Target, a VOC family protein from Acidobacteriota: MAKLPFVHLELTTPDLAAAKAFYGELCGWTYQDHQMPVGVYSIFQTDSGPGGGMFTMPGAPTQWTPYVGVENLKESTDKAVSLGAKLLHGDTVEGMGAFSILLDPTGAMFALWEPKTA

Starting binder, a nanobody (VHH): EVQLVESGGGLVQAGDSLRLSCTASGRLSDDDRMAWFRQAPGKEREFVSVINLGRGDTDYADSVRGRFSISADSAKNTVYLQMNSLKPEDTAVYYCAVYNVSEGGTYSYLLKNVHWGQGTQVTVSS

Modelled complex:
Amino acid sequence: MAKLPFVHLELTTPDLAAAKAFYGELCGWTYQDHQMPVGVYSIFQTDSGPGGGMFTMPGAPTQWTPYVGVENLKESTDKAVSLGAKLLHGDTVEGMGAFSILLDPTGAMFALWEPKTA
Amino acid sequence: EVQLVESGGGLVQAGDSLRLSCTASGRLSDDDRMAWFRQAPGKEREFVSVINLGRGDTDYADSVRGRFSISADSAKNTVYLQMNSLKPEDTAVYYCAVYNVSEGGTYSYLLKNVHWGQGTQVTVSS
């Protein structure tokens, strides 16, 4: 049975500048910023693990969300639900792939990600 | 579907006050956030202020803190932005936005569920 990887870690933060400064100093992360309809999405890379993103949506919950890579989103999502997860939301990201946002049976939020095939 | 209409923009002089309104045509809930963003010519849209419709908590961008005040009238489905001590740097199109956070705050969820108004122009002459 394959041990599936984390592929993205996403921080939702009330203060993107403060978060970038904190993790930049603590972890040595540097950022590639992308302008999006609701503000900046800051992408960071790590040397030997998954990278991630950070963004601000004012008034939204402050959280880290892990994304687990899968080969087939529907199959993995159906399996997660059969194991007691709750599916919250799923959609496609045009040109990039598809995702499901879930709560595991203990109430922790995580996501499944299927990248678009090349 | 929620529709938002902003009003109250106009041309004013530095030091003046102006009050923006944003009225929602759809149902709003305690898990909704209503916010003001602005976009000056040649610049990216930036956050101005947000109100938590359930708890009444507010927050502001540093550039407007102490000068701007956000409030809500739930009976009228309306949010207000009181803008005091206006500066030429406040010149922008002001957009109302609403987004629901009941299913968390991931970027993909929020991006799909933000509703924007059409904008109202505020021009502050020196």
């Amino acid at each position: 049975m394959a041990k599936l990887p984390f592929v993205h870690l996403e921080l939702t933060t009330p203060d993107l500048a403060a978060a970038k400064a904190f993790y930049g100093e603590l972890c040595g992360w540097t950022y590639q910023d992308h302008q999006m309809p609701v503000g900046v999405y800051s992408i960071f890379q790590t040397d030997s693990g998954p990278g991630g993103g950070m963004f601000t949506m004012p008034g939204a919950p402050t959280q880290w969300t892990p994304y687990v890579g899968v080969e087939n989103l529907k199959e993995s999502t159906d399996k997660a639900v059969s194991l007691g997860a709750k599916l919250l939301h799923g959609d496609t990201v045009e040109g990039m792939g598809a995702f499901s946002i879930l709560l595991d049976p203990t109430g922790a939020m995580f996501a499944l990600w299927e990248p678009k095939t090349a | 579907e929620v529709q938002l209409v902003e009003s109250g923009g106009g041309l004013v002089q530095a030091g003046d006050s102006l009050r923006l309104s944003c009225t929602a045509s759809g149902r709003l809930s305690d898990d909704d956030r209503m916010a003001w963003f602005r976009q000056a010519p040649g610049k990216e849209r930036e956050f101005v202020s947000v109100i938590n419709l359930g708890r009444g908590d507010t927050d502001y961008a540093d550039s407007v803190r102490g000068r701007f005040s956000i409030s809500a009238d739930s009976a009228k489905n309306t949010v207000y932005l009181q803008m005091n001590s206006l500066k030429p740097e406040d010149t922008a199109v002001y957009y109302c936005a609403v987004y629901n956070v009941s299913e968390g705050g991931t970027y993909s969820y929020l991006l799909k569920n933000v509703h924007w108004g059409q904008g109202t122009q505020v021009t502050v002459s020196s």

The site on the target spans strand residues, including E10, Y41, F55, Y67, H89, D91, F99 and I101, and loops at P37–V38 and M57–P61. The nanobody reaches it mainly through CDR3, with help from CDR1, CDR2 and the framework. Numbering is sequential along each chain, not by an antibody scheme. All structures and outcomes here are computed, with each substitution's effect inferred from a prediction of the interface rather than measured.

## Mutant 1: position 107

The substitution is Y to N at position 107 in CDR3. The tyrosine packs against target M36, Y41 and F55, and its backbone hydrogen-bonds to target E10. Should this change be made, recognition of the target is predicted to deteriorate sharply. No reliable pose emerges. A small polar amide probably cannot satisfy this hydrophobic patch.

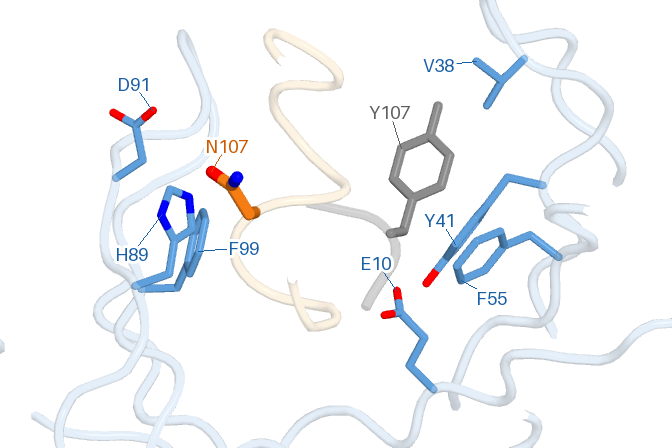
Y to N at position 107, laid onto the earlier pose near target E10, Y41 and F55, with the old side chain gray, the new one orange and target residues blue. Throughout, dashed lines are the polar contacts of just the one model drawn; the text follows the consensus of the predictions, so the two can differ.

## Mutant 2: position 106

Here CDR3 takes T to I at position 106, where the threonine rests on target T65 and I101. My read on the prediction: probably a loss in affinity. The mutant's placement is uncertain, but the spot may lack room for a larger side chain or prefer a hydroxyl.

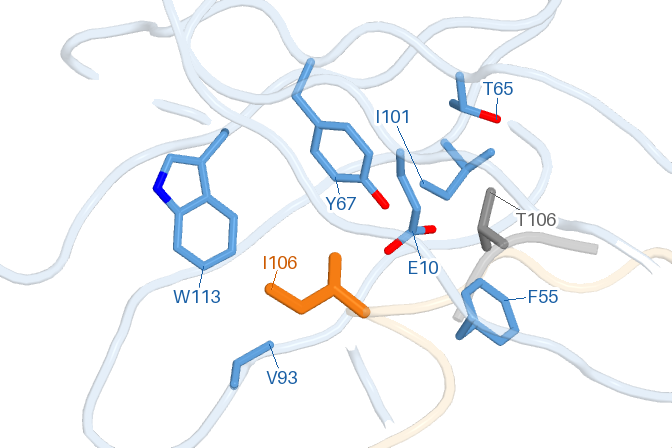
T to I at position 106, laid onto the earlier pose near target T65, Y67 and I101.

## Mutant 3: position 105

Next is G to A at position 105, a CDR3 glycine whose backbone hydrogen-bonds to target T12. Predicted binding improves over the starting design, and this becomes the current lead. The hydrogen bond stays and no contact is added, so the gain may come from alanine restricting a flexible backbone.

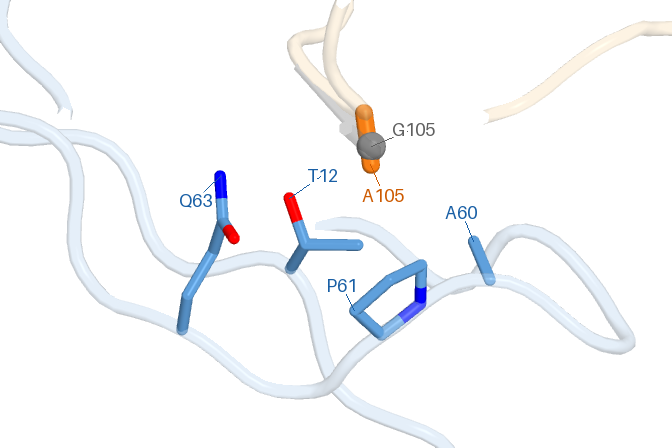
G to A at position 105, with target T12, A60 and P61.

## Mutant 4: positions 105, 106 and 114

This mutant combines A to L at position 105, T to F at position 106 and V to I at position 114, all in CDR3. Binder A105 bonds to target T12, binder T106 lies on target T65 and I101, and binder V114 grazes target V38 and M57. Bearing these substitutions, the binder is predicted to bind much less strongly. It finds no dependable pose. Crowding is plausible, though no single change can be blamed.

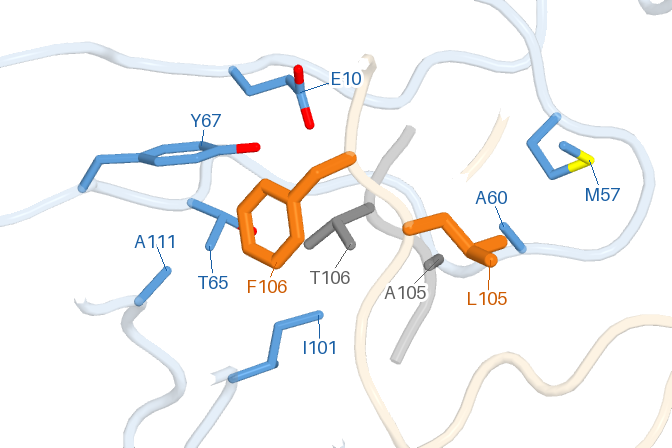
A to L at position 105 and T to F at position 106, with target A60, T65 and I101.

## Mutant 5: position 99

The substitution is Y to H at position 99 in CDR3. The tyrosine lies against target M57 and P58 and hydrogen-bonds to the P58 backbone. Its computed effect on binding is strongly unfavorable. No convincing complex forms. Histidine is shorter and more polar, and likely cannot provide both the packing and the reach.

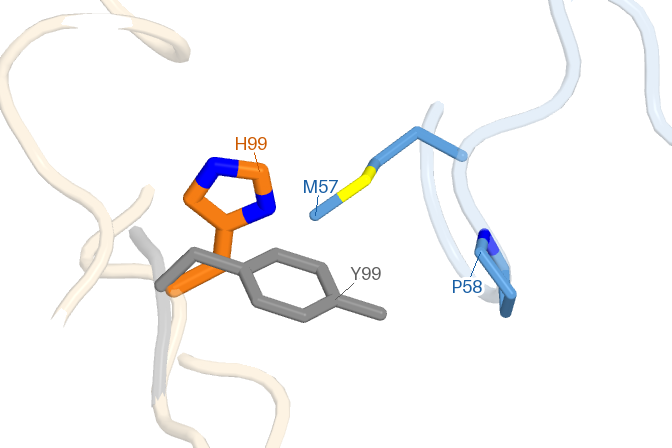
Y to H at position 99, laid onto the earlier pose beside target M57 and P58.

## Mutant 6: positions 103, 107 and 108

CDR3 takes E to G at position 103, Y to L at position 107 and S to P at position 108. The glutamate touches target L88, the tyrosine covers target M36, Y41 and F55, and the serine meets target F99. Swap these in and the nanobody ends up a stronger binder in the model, so all three enter the current lead.

Binder G103 only brushes the target. Binder L107 keeps the backbone bond to target E10 and packs on M36 and Y41, while binder P108 sits against target Y67 and F99. Leucine preserves the hydrophobic character that asparagine lacks, and proline may stiffen the loop, but the credit cannot be divided.

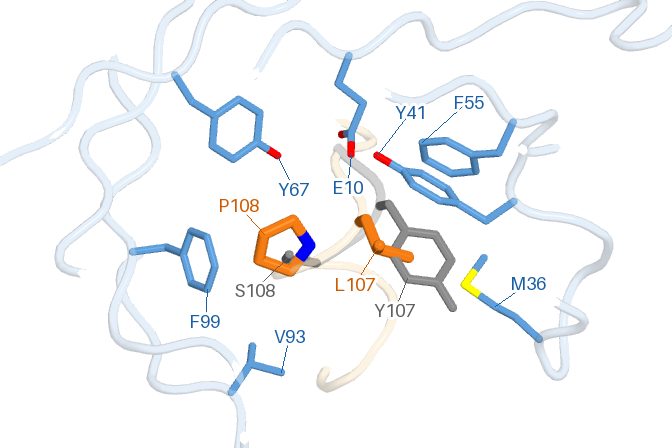
Y to L at position 107 and S to P at position 108, with target M36, Y41, Y67 and F99.

## Mutant 7: position 108

Now comes P to K at position 108, replacing the ring that lies on target Y67 and F99. With this change, recognition is expected to deteriorate. The lysine keeps those partners and reaches target W113, while framework F37 loses target P58. A flexible, charged chain probably suits this aromatic surface less well than a rigid ring.

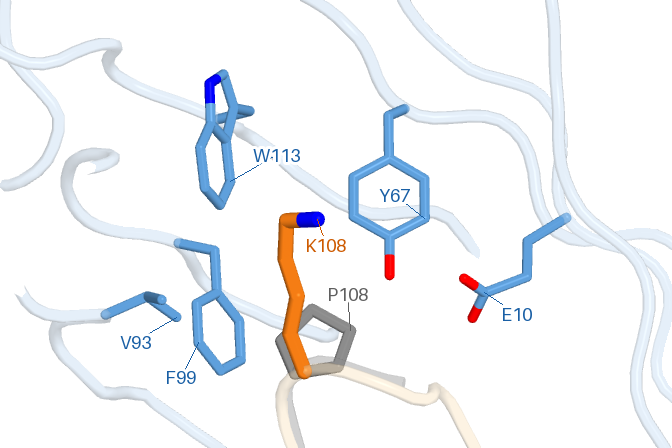
P to K at position 108, with target Y67, F99 and W113.

## Mutant 8: position 114

The substitution is V to L at position 114, which in the current lead packs on target V38. I read the prediction as probably no real difference, and valine stays. The leucine only skims target V38 and M57, suggesting a peripheral position that accepts either side chain.

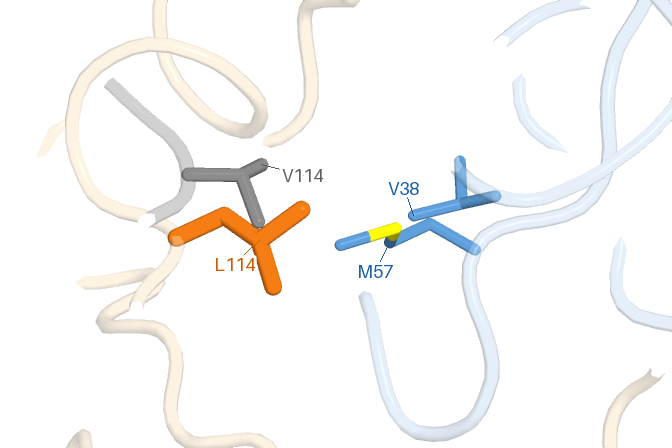
V to L at position 114, with target V38 and M57.

## Mutant 9: position 33

In CDR1, R to Y at position 33 replaces an arginine that packs on target G59 and hydrogen-bonds to its backbone. Modelled binding improves over the current lead, and the substitution is carried forward. The tyrosine keeps the packing without the hydrogen bond. Binder A105 gains target A60 but loses its bond to T12, among other shifts. A flat ring may sit better on the exposed glycine backbone.

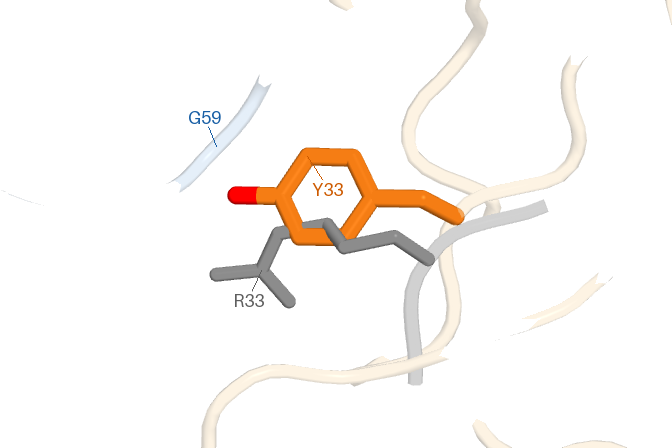
R to Y at position 33, with target G59.

## Mutant 10: position 55

In CDR2, R to D at position 55 reverses the charge of a residue with no lasting target contact. The mutant is predicted to bind with unchanged strength and is not kept. The aspartate also stays clear of the target, which likely explains the indifference.

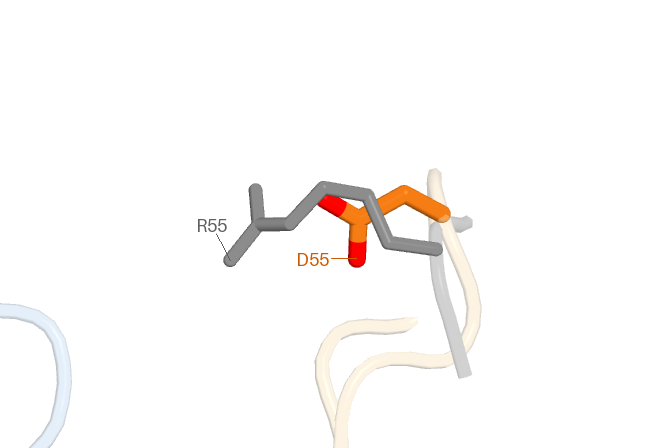
R to D at position 55, with no target residue near enough to draw.

## Mutant 11: position 109

Next is Y to R at position 109, a CDR3 tyrosine that leans on target H89. The predicted effect is unfavorable. The arginine still touches H89 and adds target I101, so lost contacts do not explain the result. An aromatic ring may simply pair better with the histidine.

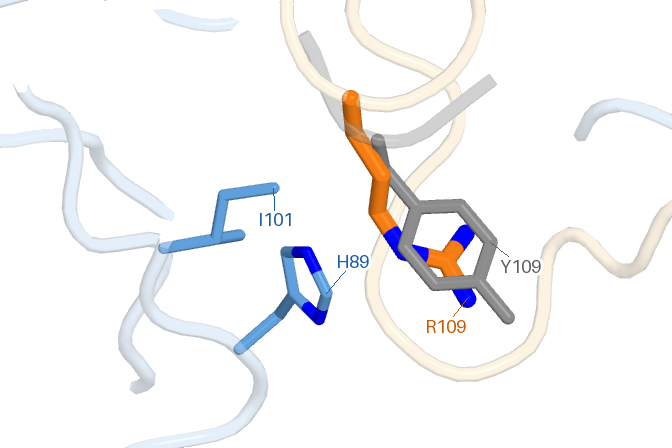
Y to R at position 109, with target H89 and I101.

## Mutant 12: position 112

The substitution is K to S at position 112 in CDR3, where the lysine packs on target D91 and forms a salt bridge with it. Put serine here and the model gives a weaker binder. It hydrogen-bonds to D91, but a short neutral side chain apparently cannot replace the charge pair.

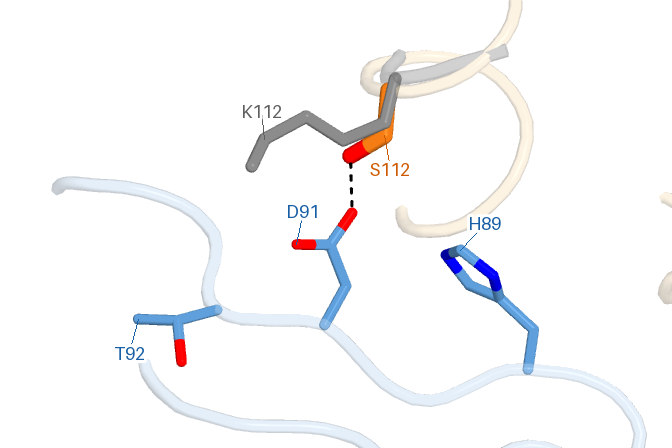
K to S at position 112, with target H89, D91 and T92.

## Mutant 13: position 106

T to S at position 106 removes a methyl from the residue now resting on target I101. Should this be done, predicted recognition deteriorates. The serine makes only glancing contact with target E10, F55, Y67 and I101. Since isoleucine also loses ground, threonine seems to offer the best balance of size and polarity among those tried.

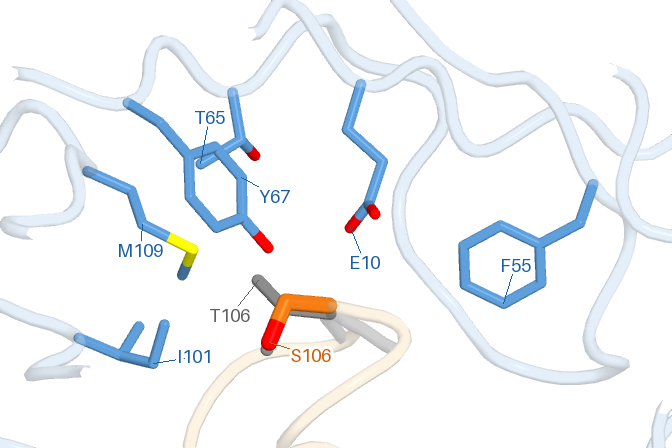
T to S at position 106, with target E10, F55, Y67 and I101.

## Mutant 14: position 99

Here Y to K at position 99 replaces the tyrosine that packs on target M57 and bonds to the P58 backbone. My read is a probable large loss in predicted affinity. No trustworthy pose results. Lysine, like histidine, can donate a hydrogen bond, so the position likely needs tyrosine's broad ring and precisely placed hydroxyl.

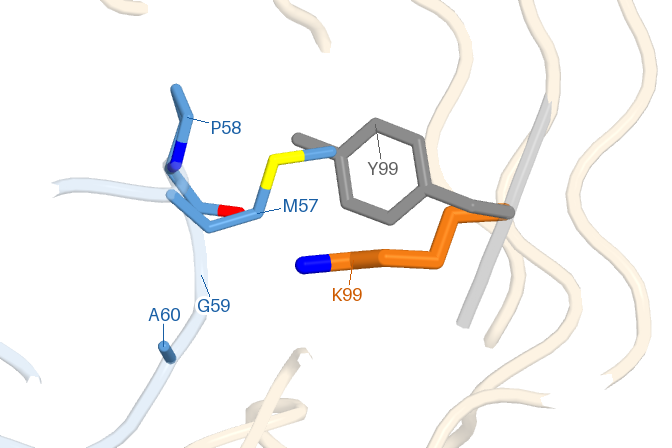
Y to K at position 99, laid onto the earlier pose beside target M57 through A60.

## Mutant 15: position 50

In CDR2, V to E at position 50 changes a residue that packs on target P58. Computed binding deteriorates versus the current lead. The glutamate retains P58 and adds a hydrogen bond to the target's G59 backbone, but the cost of partly burying a charge probably outweighs that bond.

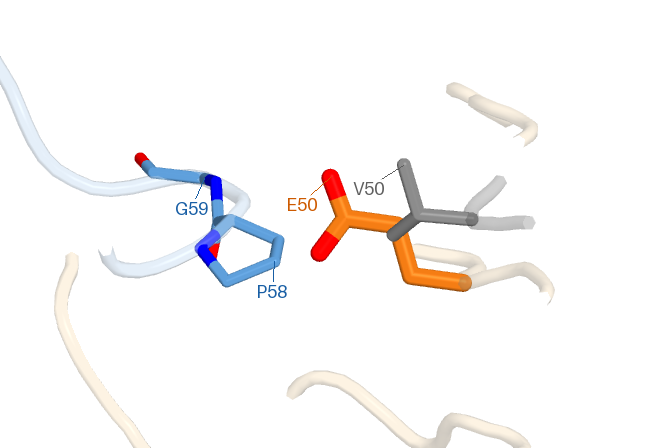
V to E at position 50, with target P58 and G59.

## Mutant 16: positions 102, 108 and 110

CDR3 takes S to A at position 102, P to I at position 108 and L to S at position 110. The serine grazes target L88, the proline lies on target Y67 and F99, and the leucine covers target F55 and M57. With these substitutions, the binder is expected to bind less strongly.

Binder A102 remains marginal, binder I108 trades target Y67 for V93 and M96, and binder S110 loses target F55. Reduced hydrophobic cover or a looser loop could be responsible, but the changes are not separated.

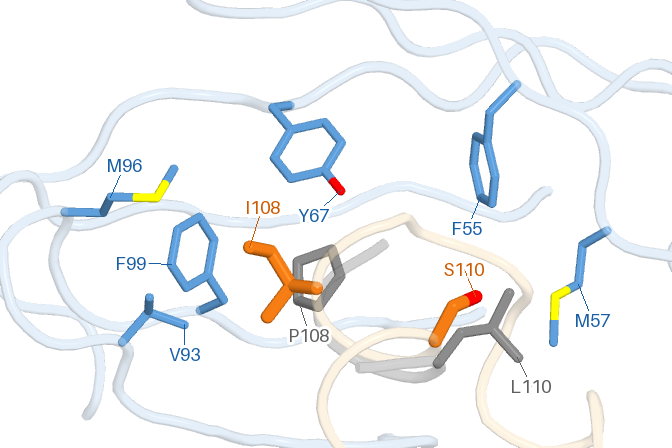
P to I at position 108 and L to S at position 110, with target F55, M57, Y67, V93 and F99.

## Mutant 17: position 101

The substitution is V to F at position 101, a CDR3 valine now touching target G59. Its predicted effect is favorable, and the mutant becomes the current lead. The phenylalanine spreads across target M57, G59 and A60. Binder Y33 gains a hydrogen bond to the G59 backbone, and binder A105 moves from target A60 to P61. The larger ring probably covers loop surface that valine leaves open.

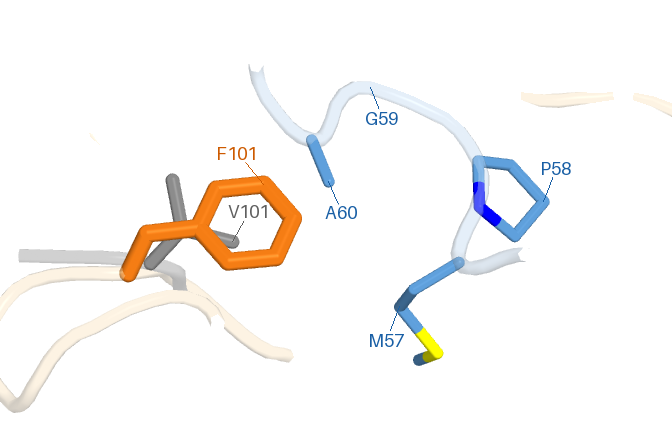
V to F at position 101, with target M57, G59 and A60.

## The resulting design

Mutant 17 is the best design overall, with a confidently modelled interface and far better predicted binding than the start. It carries Y33, F101, G103, A105, L107 and P108.

Final sequence: EVQLVESGGGLVQAGDSLRLSCTASGRLSDDDYMAWFRQAPGKEREFVSVINLGRGDTDYADSVRGRFSISADSAKNTVYLQMNSLKPEDTAVYYCAVYNFSGGATLPYLLKNVHWGQGTQVTVSS

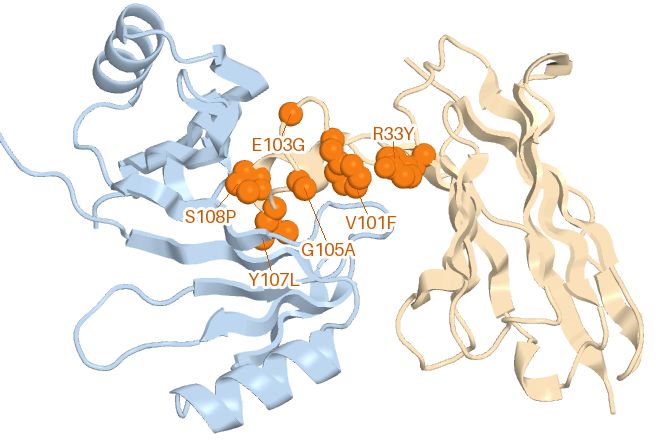
The whole final complex, with the target pale blue, the binder pale orange and side chains that differ from the start as orange spheres.

## What the target wants

Along the target's M57–P61 loop, the predictions favor aromatic and nonpolar cover. Binder Y99 is especially sensitive, pairing packing with a bond to the target's P58 backbone. It is supported by binder Y33, F101, V50 and a small A105.

On the strands, they favor threonine at binder position 106 and a hydrophobic residue at 107, its backbone bonded to target E10. They also favor binder P108 against target Y67 and F99, binder Y109 on target H89, and binder K112 paired with target D91. Binder L110 on target F55 and M57 looks worth keeping, though it is never tested alone.

The predictions argue against charge at binder positions 50, 99, 108 and 109, a small polar residue at 107, resizing 106, and removing the charge at 112. Positions 55 and 114 tolerate the single substitutions tried. An added contact or hydrogen bond does not by itself mean better predicted binding.